The target was a DUF488 family protein from Pseudomonadota.

Target sequence: MTAFRVARIYDYQPQSGETAIFLDRLYPRGVHKELMAQIVWLKALTPSSELRRWYHADPDNRYDAFAARYREELQDAEHQAALAELWRLAKAQPHTVLLTAVKHPERSHISVLLDYLHEG

Starting minibinder: HNMNPEQKIEHVKNVLGAGMKDADIDLAMEELLKDAKALGDVELLKKILALLESFSKKNGGMIKSVIAKYRKAIKEQ

In silico complex, binder last:
């Protein structure tokens, strides 16, 4: 079983032998193009723009529904293809880090994704 | 992530240069508009609008929806 570490992109420094996969839909604020060029930006695995917009309109009250809807999105054809790509990338190097700009990754789409990966 | 006005301009350039889809650029610039409006800095809004309009012209009229939102915000100030 492959274990994924999680880090905020703001705390990340590229390392040899490690694949870094950025998992936010939008370009991360304040991050230079040089860093972005050294990581894999897997946008197709992220929550849809529609779901993200809906969630951010009321995040204090919408997290549980957001998590359920993102899990549904993960089962569609586009996200399944992106999951296959994530596994391909994860097998190409000894280590894989999942990156996000989100302040609290433990309560975010990243934690939903990790739970999905461990269940499946 | 907090950004001063110069960082906001750099962020716009990064977003526009990242090969993002029309809808995702719209979303990113709508979110930035909220932050930029909170500053009350109409000159910043005008600088951002100029970058968006230049990008749209060069790219077949992309992002017209968010351009309209920036124009409205400037008019309302």
């Amino acid at each position: 079983m492959t274990a994924f570490r999680v880090a905020r992109i703001y705390d990340y420094q590229p390392q040899s032998g490690e694949t870094a996969i950025f998992l936010d839909r939008l370009y991360p604020r304040g991050v230079h193009k040089e860093l972005m060029a050294q990581i894999v930006w897997l946008k197709a695995l992220t929550p849809s723009s529609e779901l993200r917009r809906w969630y951010h309109a009321d995040p204090d009250n919408r997290y549980d529904a957001f998590a359920a809807r993102y899990r549904e999105e993960l089962q569609d054809a586009e996200h399944q293809a992106a999951l296959a790509e994530l596994w391909r990338l994860a097998k190409a190097q000894p280590h894989t880090v999942l990156l996000t700009a989100v302040k609290h990754p433990e309560r975010s789409h990243i934690s939903v994704l990790l739970d999905y990966l461990h269940e499946g | 992530h907090n950004m001063n006005p110069e960082q906001k301009i750099e962020h716009v350039k990064n977003v526009l240069g990242a090969g993002m889809k029309d809808a995702d650029i719209d979303l990113a610039m709508e979110e930035l508009l909220k932050d930029a409006k909170a500053l009350g800095d109409v000159e910043l809004l005008k600088k951002i609008l100029a970058l968006l309009e230049s990008f749209s012209k060069k790219n077949g009229g992309m992002i017209k929806s968010v351009i309209a939102k920036y124009r409205k915000a400037i008019k309302e100030q």

Every structure here, and the effect of every mutation, was predicted by computer rather than measured.

## Ser54 to alanine

The first mutant put alanine in place of Ser54, a residue in the binder's third helix with no stable target contact. Computed binding went up, and the mutation was kept. Alanine made no stable contact either, so the benefit may have come from its preference for helices.

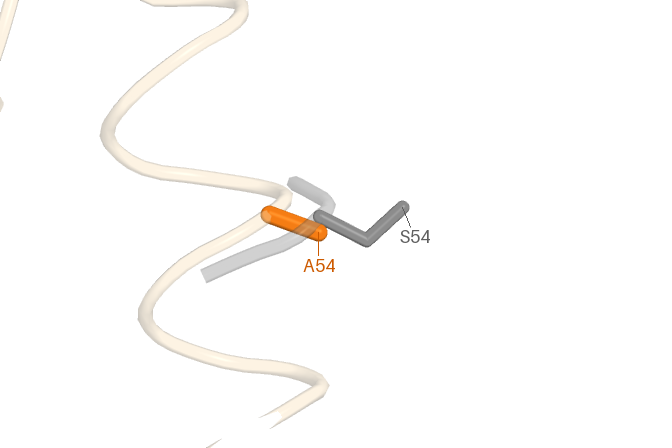
Alanine (orange) in place of the binder's Ser54 (gray), with no target residue (blue in other close-ups) near enough to draw. Dashes in these pictures mark polar contacts in a single prediction; the discussion ignores those that don't recur across predictions.

## Asp26 to tyrosine

Next came tyrosine in place of Asp26, which sat in the second helix without a regular partner on the target. Predicted affinity was lower. Tyrosine found no partner either, and nearby binder residues lost contacts with the target's Leu26, Arg52 and Arg53, perhaps because the helix shifted.

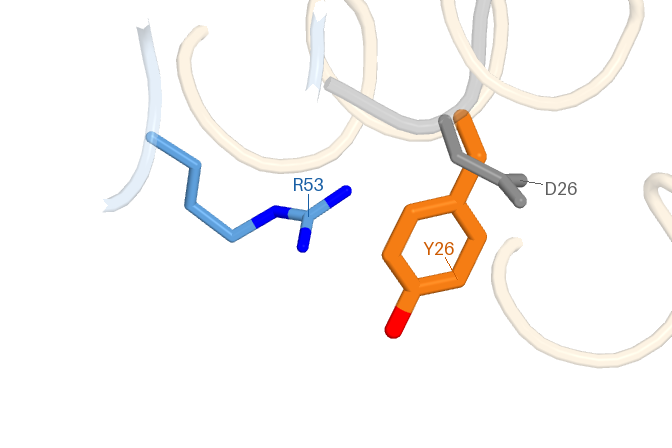
Tyrosine in place of Asp26, with the target's Arg53.

## Asp35 to leucine

Leucine went in place of Asp35, a second-helix residue that formed a salt bridge with the target's Arg29. Computed binding fell sharply, and the complex could not be modelled reliably. Leucine cannot pair with a positive charge, so the missing bridge was the likely cause.

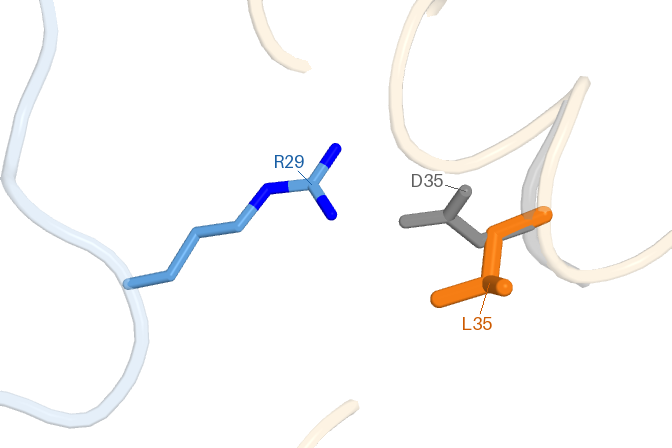
Leucine in place of Asp35, overlaid on the earlier design's pose beside the target's Arg29.

## Met3 to glutamine

In the binder's opening loop, glutamine was tried in place of Met3, which rested against the target's Arg29. This was predicted to be very harmful. Glutamine still reached Arg29, but the binder lost packing against the target's Tyr10 and Arg52. Nonpolar methionine may have anchored the loop better.

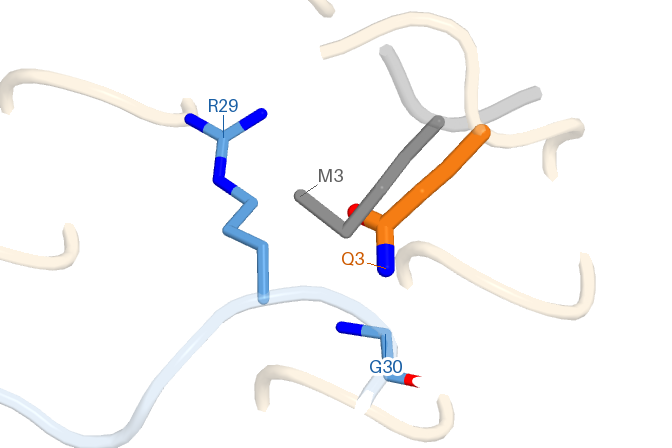
Glutamine in place of Met3, near the target's Arg29 and Gly30.

## Ala23 to tyrosine

This mutant had tyrosine in place of Ala23, which grazed the target's Ser49 and Arg53 from the second helix. Predicted affinity hardly moved, so alanine stayed. Tyrosine lay against Ser49 and hydrogen-bonded to Arg53, but the added contacts brought no evident benefit.

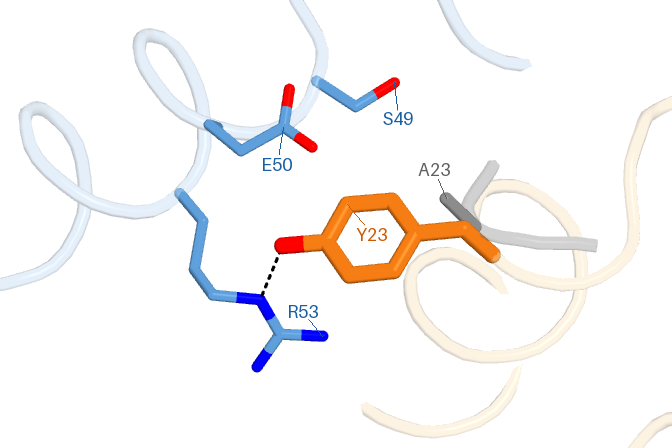
Tyrosine in place of Ala23, with the target's Ser49, Glu50 and Arg53.

## Asn14 to glutamine

In the first helix, glutamine went in place of Asn14, which leaned on the target's Tyr27. The mutant badly underperformed the best design so far in silico. Glutamine kept that contact and hydrogen-bonded to the backbone of the target's Val31, while the binder's Glu31 lost a backbone hydrogen bond with the target's Arg29. The extra length may have disturbed the fit along this target loop.

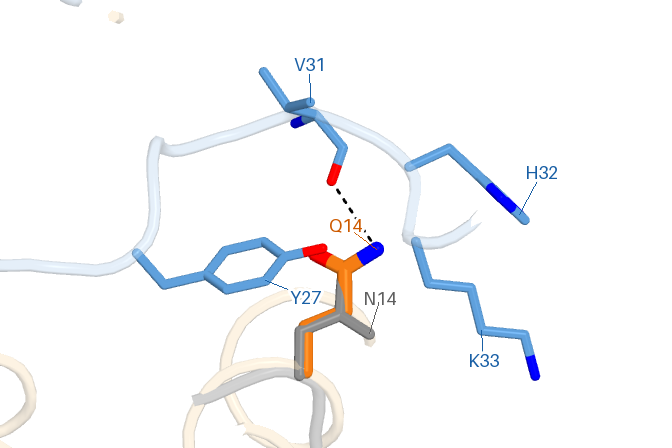
Glutamine in place of Asn14, among the target's Tyr27, Val31, His32 and Lys33.

## Ala36 to valine

Valine was tested in place of Ala36, a second-helix residue with no lasting target contact. The mutation was predicted to be harmless, but was not kept. Valine also stayed off the interface, probably explaining the lack of effect.

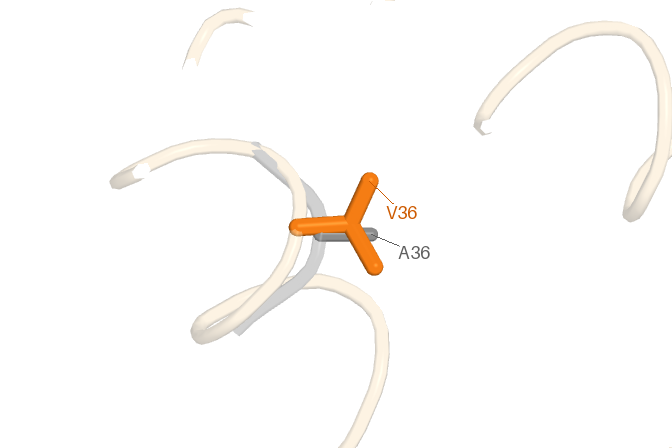
Valine in place of Ala36, with no target residue close enough to show.

## Ala23 to aspartate

Another mutant put aspartate in place of Ala23, at the fringe of the target's Ser49 and Arg53. Computed binding was essentially unchanged, and alanine remained. Aspartate gained a salt bridge to Arg53 and a hydrogen bond to Ser49, but the binder's Asp24 lost its own bond to that serine. Gain and loss may have cancelled.

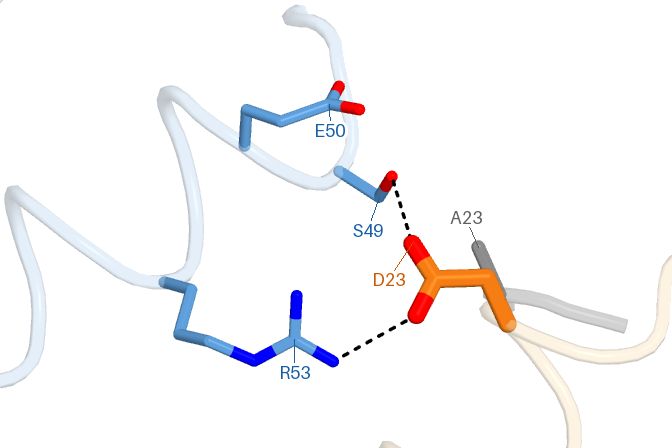
Aspartate in place of Ala23, beside the target's Ser49, Glu50 and Arg53.

## Ala18 to valine

Valine went in place of Ala18, a first-helix residue nestled against the target's Trp41. Predicted affinity was much lower. Valine touched both Tyr27 and Trp41 on the target, but the binder's second helix lost contacts with the target's Leu26 and Arg52. The added bulk plausibly kept the binder from seating closely.

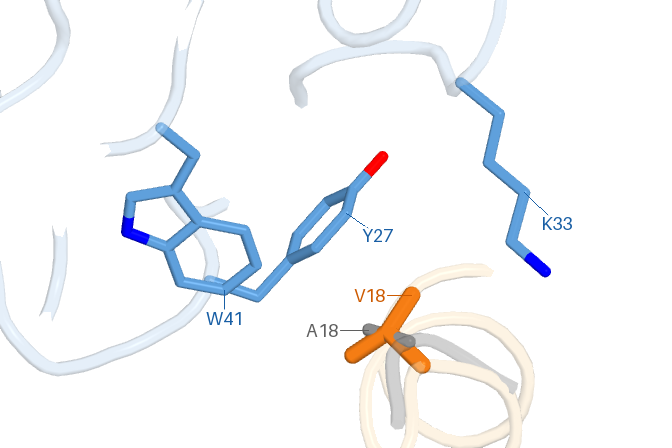
Valine in place of Ala18, with the target's Tyr27, Lys33 and Trp41.

## Leu27 to aspartate

In the second helix, aspartate was tried in place of Leu27, which lay against the target's Leu26 and Arg52. The mutant outperformed in silico and became the best design so far, with Ala54 retained. Aspartate traded that packing for a salt bridge with the target's Arg53, while the binder's Glu30 lost its bridge there and its Ala28 eased away from the target's Leu26. A negative charge probably suited this arginine-rich patch better than leucine did.

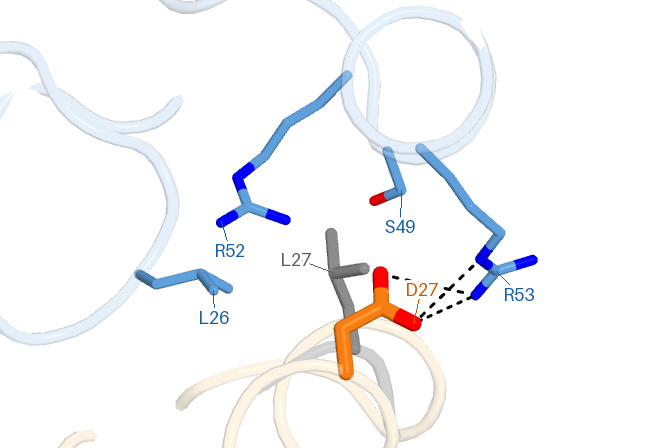
Aspartate in place of Leu27, among the target's Leu26, Ser49, Arg52 and Arg53.

## Ala18 to arginine

Arginine went in place of Ala18, which now touched the target's Tyr27 and Trp41 and shared a backbone hydrogen bond with its Lys43. Computed binding dropped steeply. Arginine preserved all these contacts, so they did not explain the drop. As with valine, size may have been the problem.

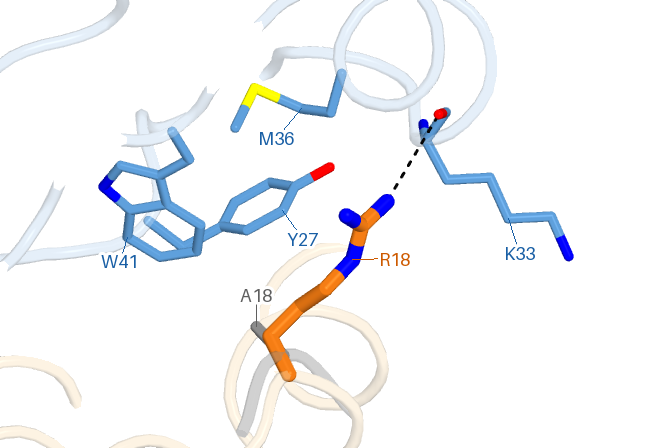
Arginine in place of Ala18, with the target's Tyr27, Lys33, Met36 and Trp41.

## Ala28 to serine

Serine was put in place of Ala28, a second-helix residue that only brushed the target's Leu26. Predicted affinity held steady, and the mutation was set aside. Serine made the same faint contact, presumably being small enough to fit.

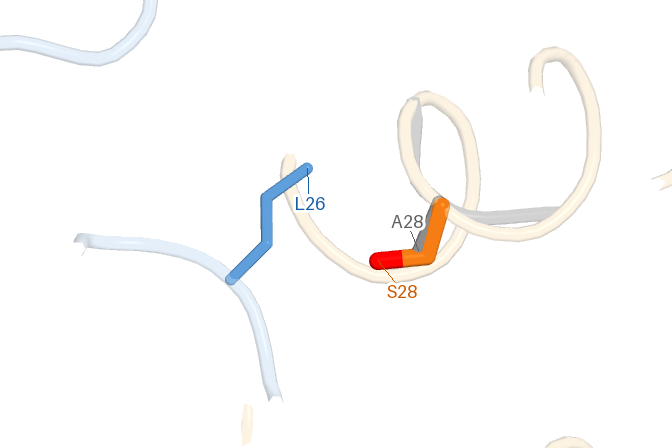
Serine in place of Ala28, next to the target's Leu26.

## Lys57 to alanine

The third helix received alanine in place of Lys57, which had no persistent contact with the target. The mutation was predicted to be neutral and was not adopted. Alanine had none either, suggesting that the interface depended little on this side chain.

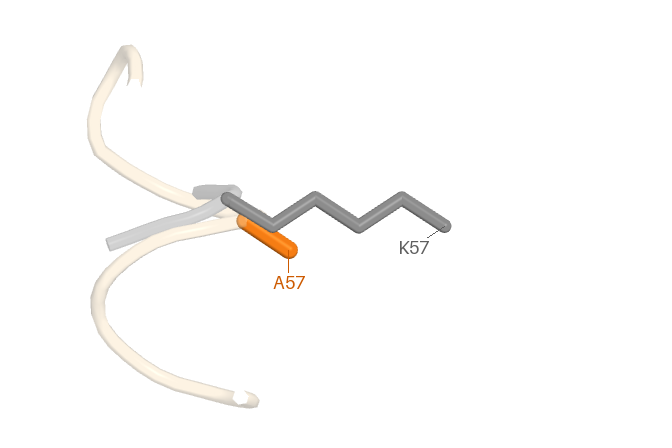
Alanine in place of Lys57, with no target residue within drawing range.

## His1 to lysine

At the binder's tip, lysine went in place of His1, which lay against the target's Tyr10 and Arg29. Computed binding stayed level, so histidine was retained. Lysine touched the same residues, apparently an adequate stand-in despite its charge.

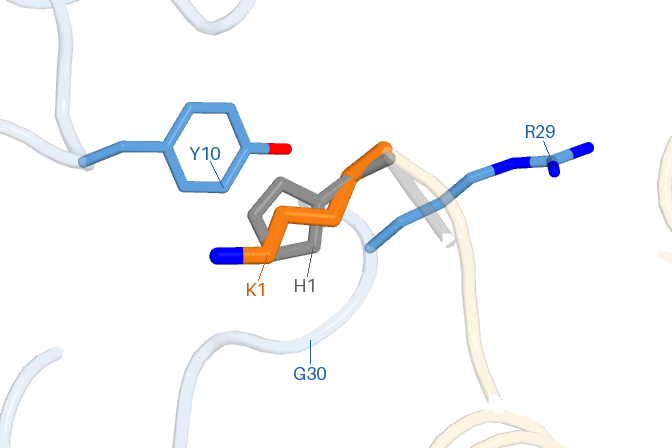
Lysine in place of His1, near the target's Tyr10, Arg29 and Gly30.

## Asp26 to glutamate

This mutant carried glutamate in place of Asp26, still without a regular target partner. It matched the best design so far in silico and was not carried forward. Glutamate also stayed clear of the target. Unlike tyrosine, it preserved the negative charge, which may be why it was tolerated.

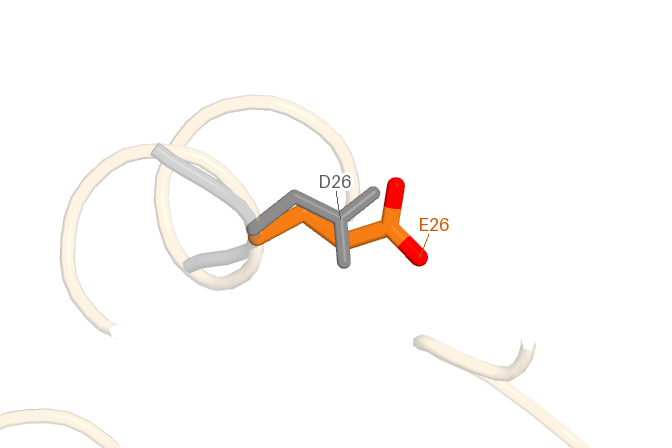
Glutamate in place of Asp26, with no target residue near enough to appear.

## Ala28 to leucine

Leucine was tested in place of Ala28, which lightly touched the target's Leu26. Predicted affinity was far lower, and no dependable binding arrangement emerged. Since serine had been tolerated, leucine was probably too large for the space.

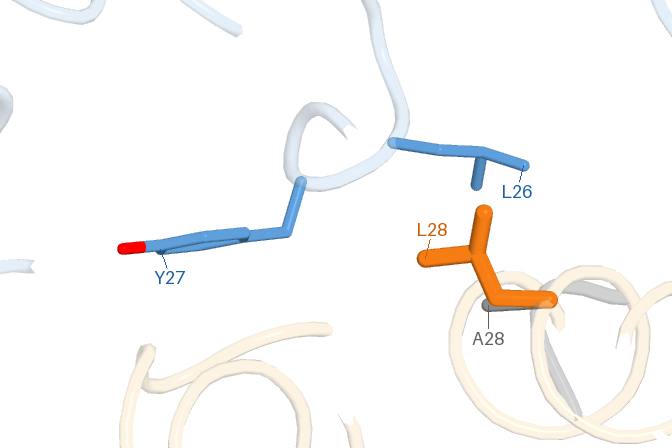
Leucine in place of Ala28, superimposed on the earlier design's pose with the target's Leu26 and Tyr27.

## His11 to isoleucine

Isoleucine went in place of His11, a first-helix residue resting on the target's Tyr27 and Arg29. The mutation was predicted to be severely harmful, leaving the binder's placement uncertain. A branched side chain may have been a poor substitute for histidine's flat, polar ring.

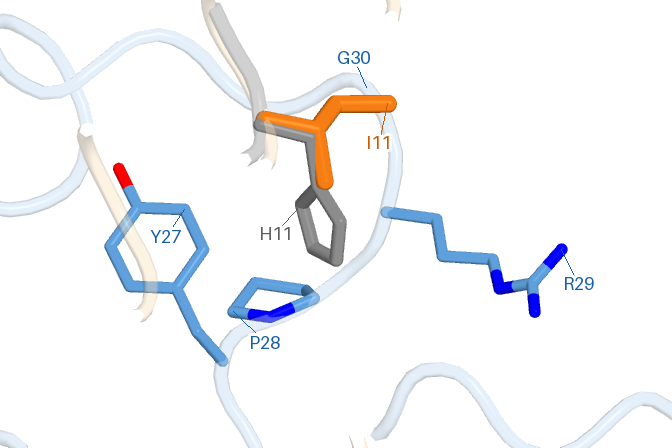
Isoleucine in place of His11, overlaid on the earlier design's pose with the target's Tyr27, Pro28, Arg29 and Gly30.

## What the predictions favored

The best design overall carried alanine in place of Ser54 and aspartate in place of Leu27. Its predicted affinity was far higher than the starting design's, and its interface was modelled with confidence.

Final sequence: HNMNPEQKIEHVKNVLGAGMKDADIDDAMEELLKDAKALGDVELLKKILALLEAFSKKNGGMIKSVIAKYRKAIKEQ

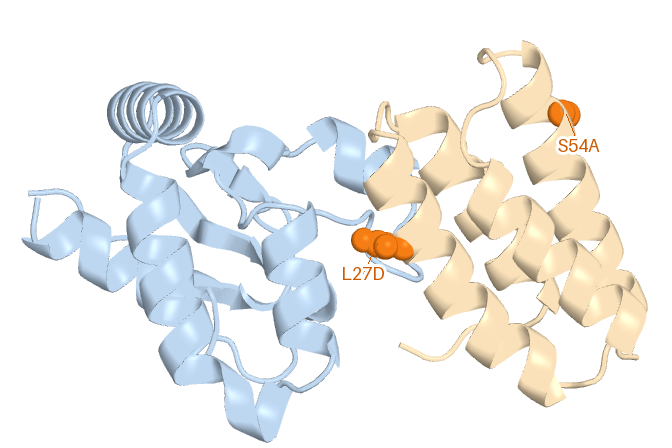
The final complex, with the target in pale blue, the binder in pale orange and its Ala54 and Asp27 side chains as orange spheres.

The predictions favored acidic side chains facing the target's arginines. The binder's Asp24, Asp27, Glu31 and Asp35 paired with the target's Arg25, Arg53, Arg52 and Arg29, respectively. Aspartate beat leucine at binder positions 27 and 35, while the other two went untested.

They also favored a close fit around the target's Leu26, Tyr27, Arg29 and Trp41. On the binder, that meant nonpolar Met3, the ring of His11, the short amide of Asn14 and small residues at positions 18 and 28, alongside the untested hydrophobic Val15 and Met20. Away from the interface, alanine was preferred at binder position 54, and an acid over tyrosine at 26.

The mutations to avoid, by these predictions, were those that enlarged the binder's Ala18, put bulk at its Ala28, lengthened its Asn14, made its Met3 polar, or removed its His11 ring or Asp35 charge. Extra contacts alone were no guarantee that computed binding would go up.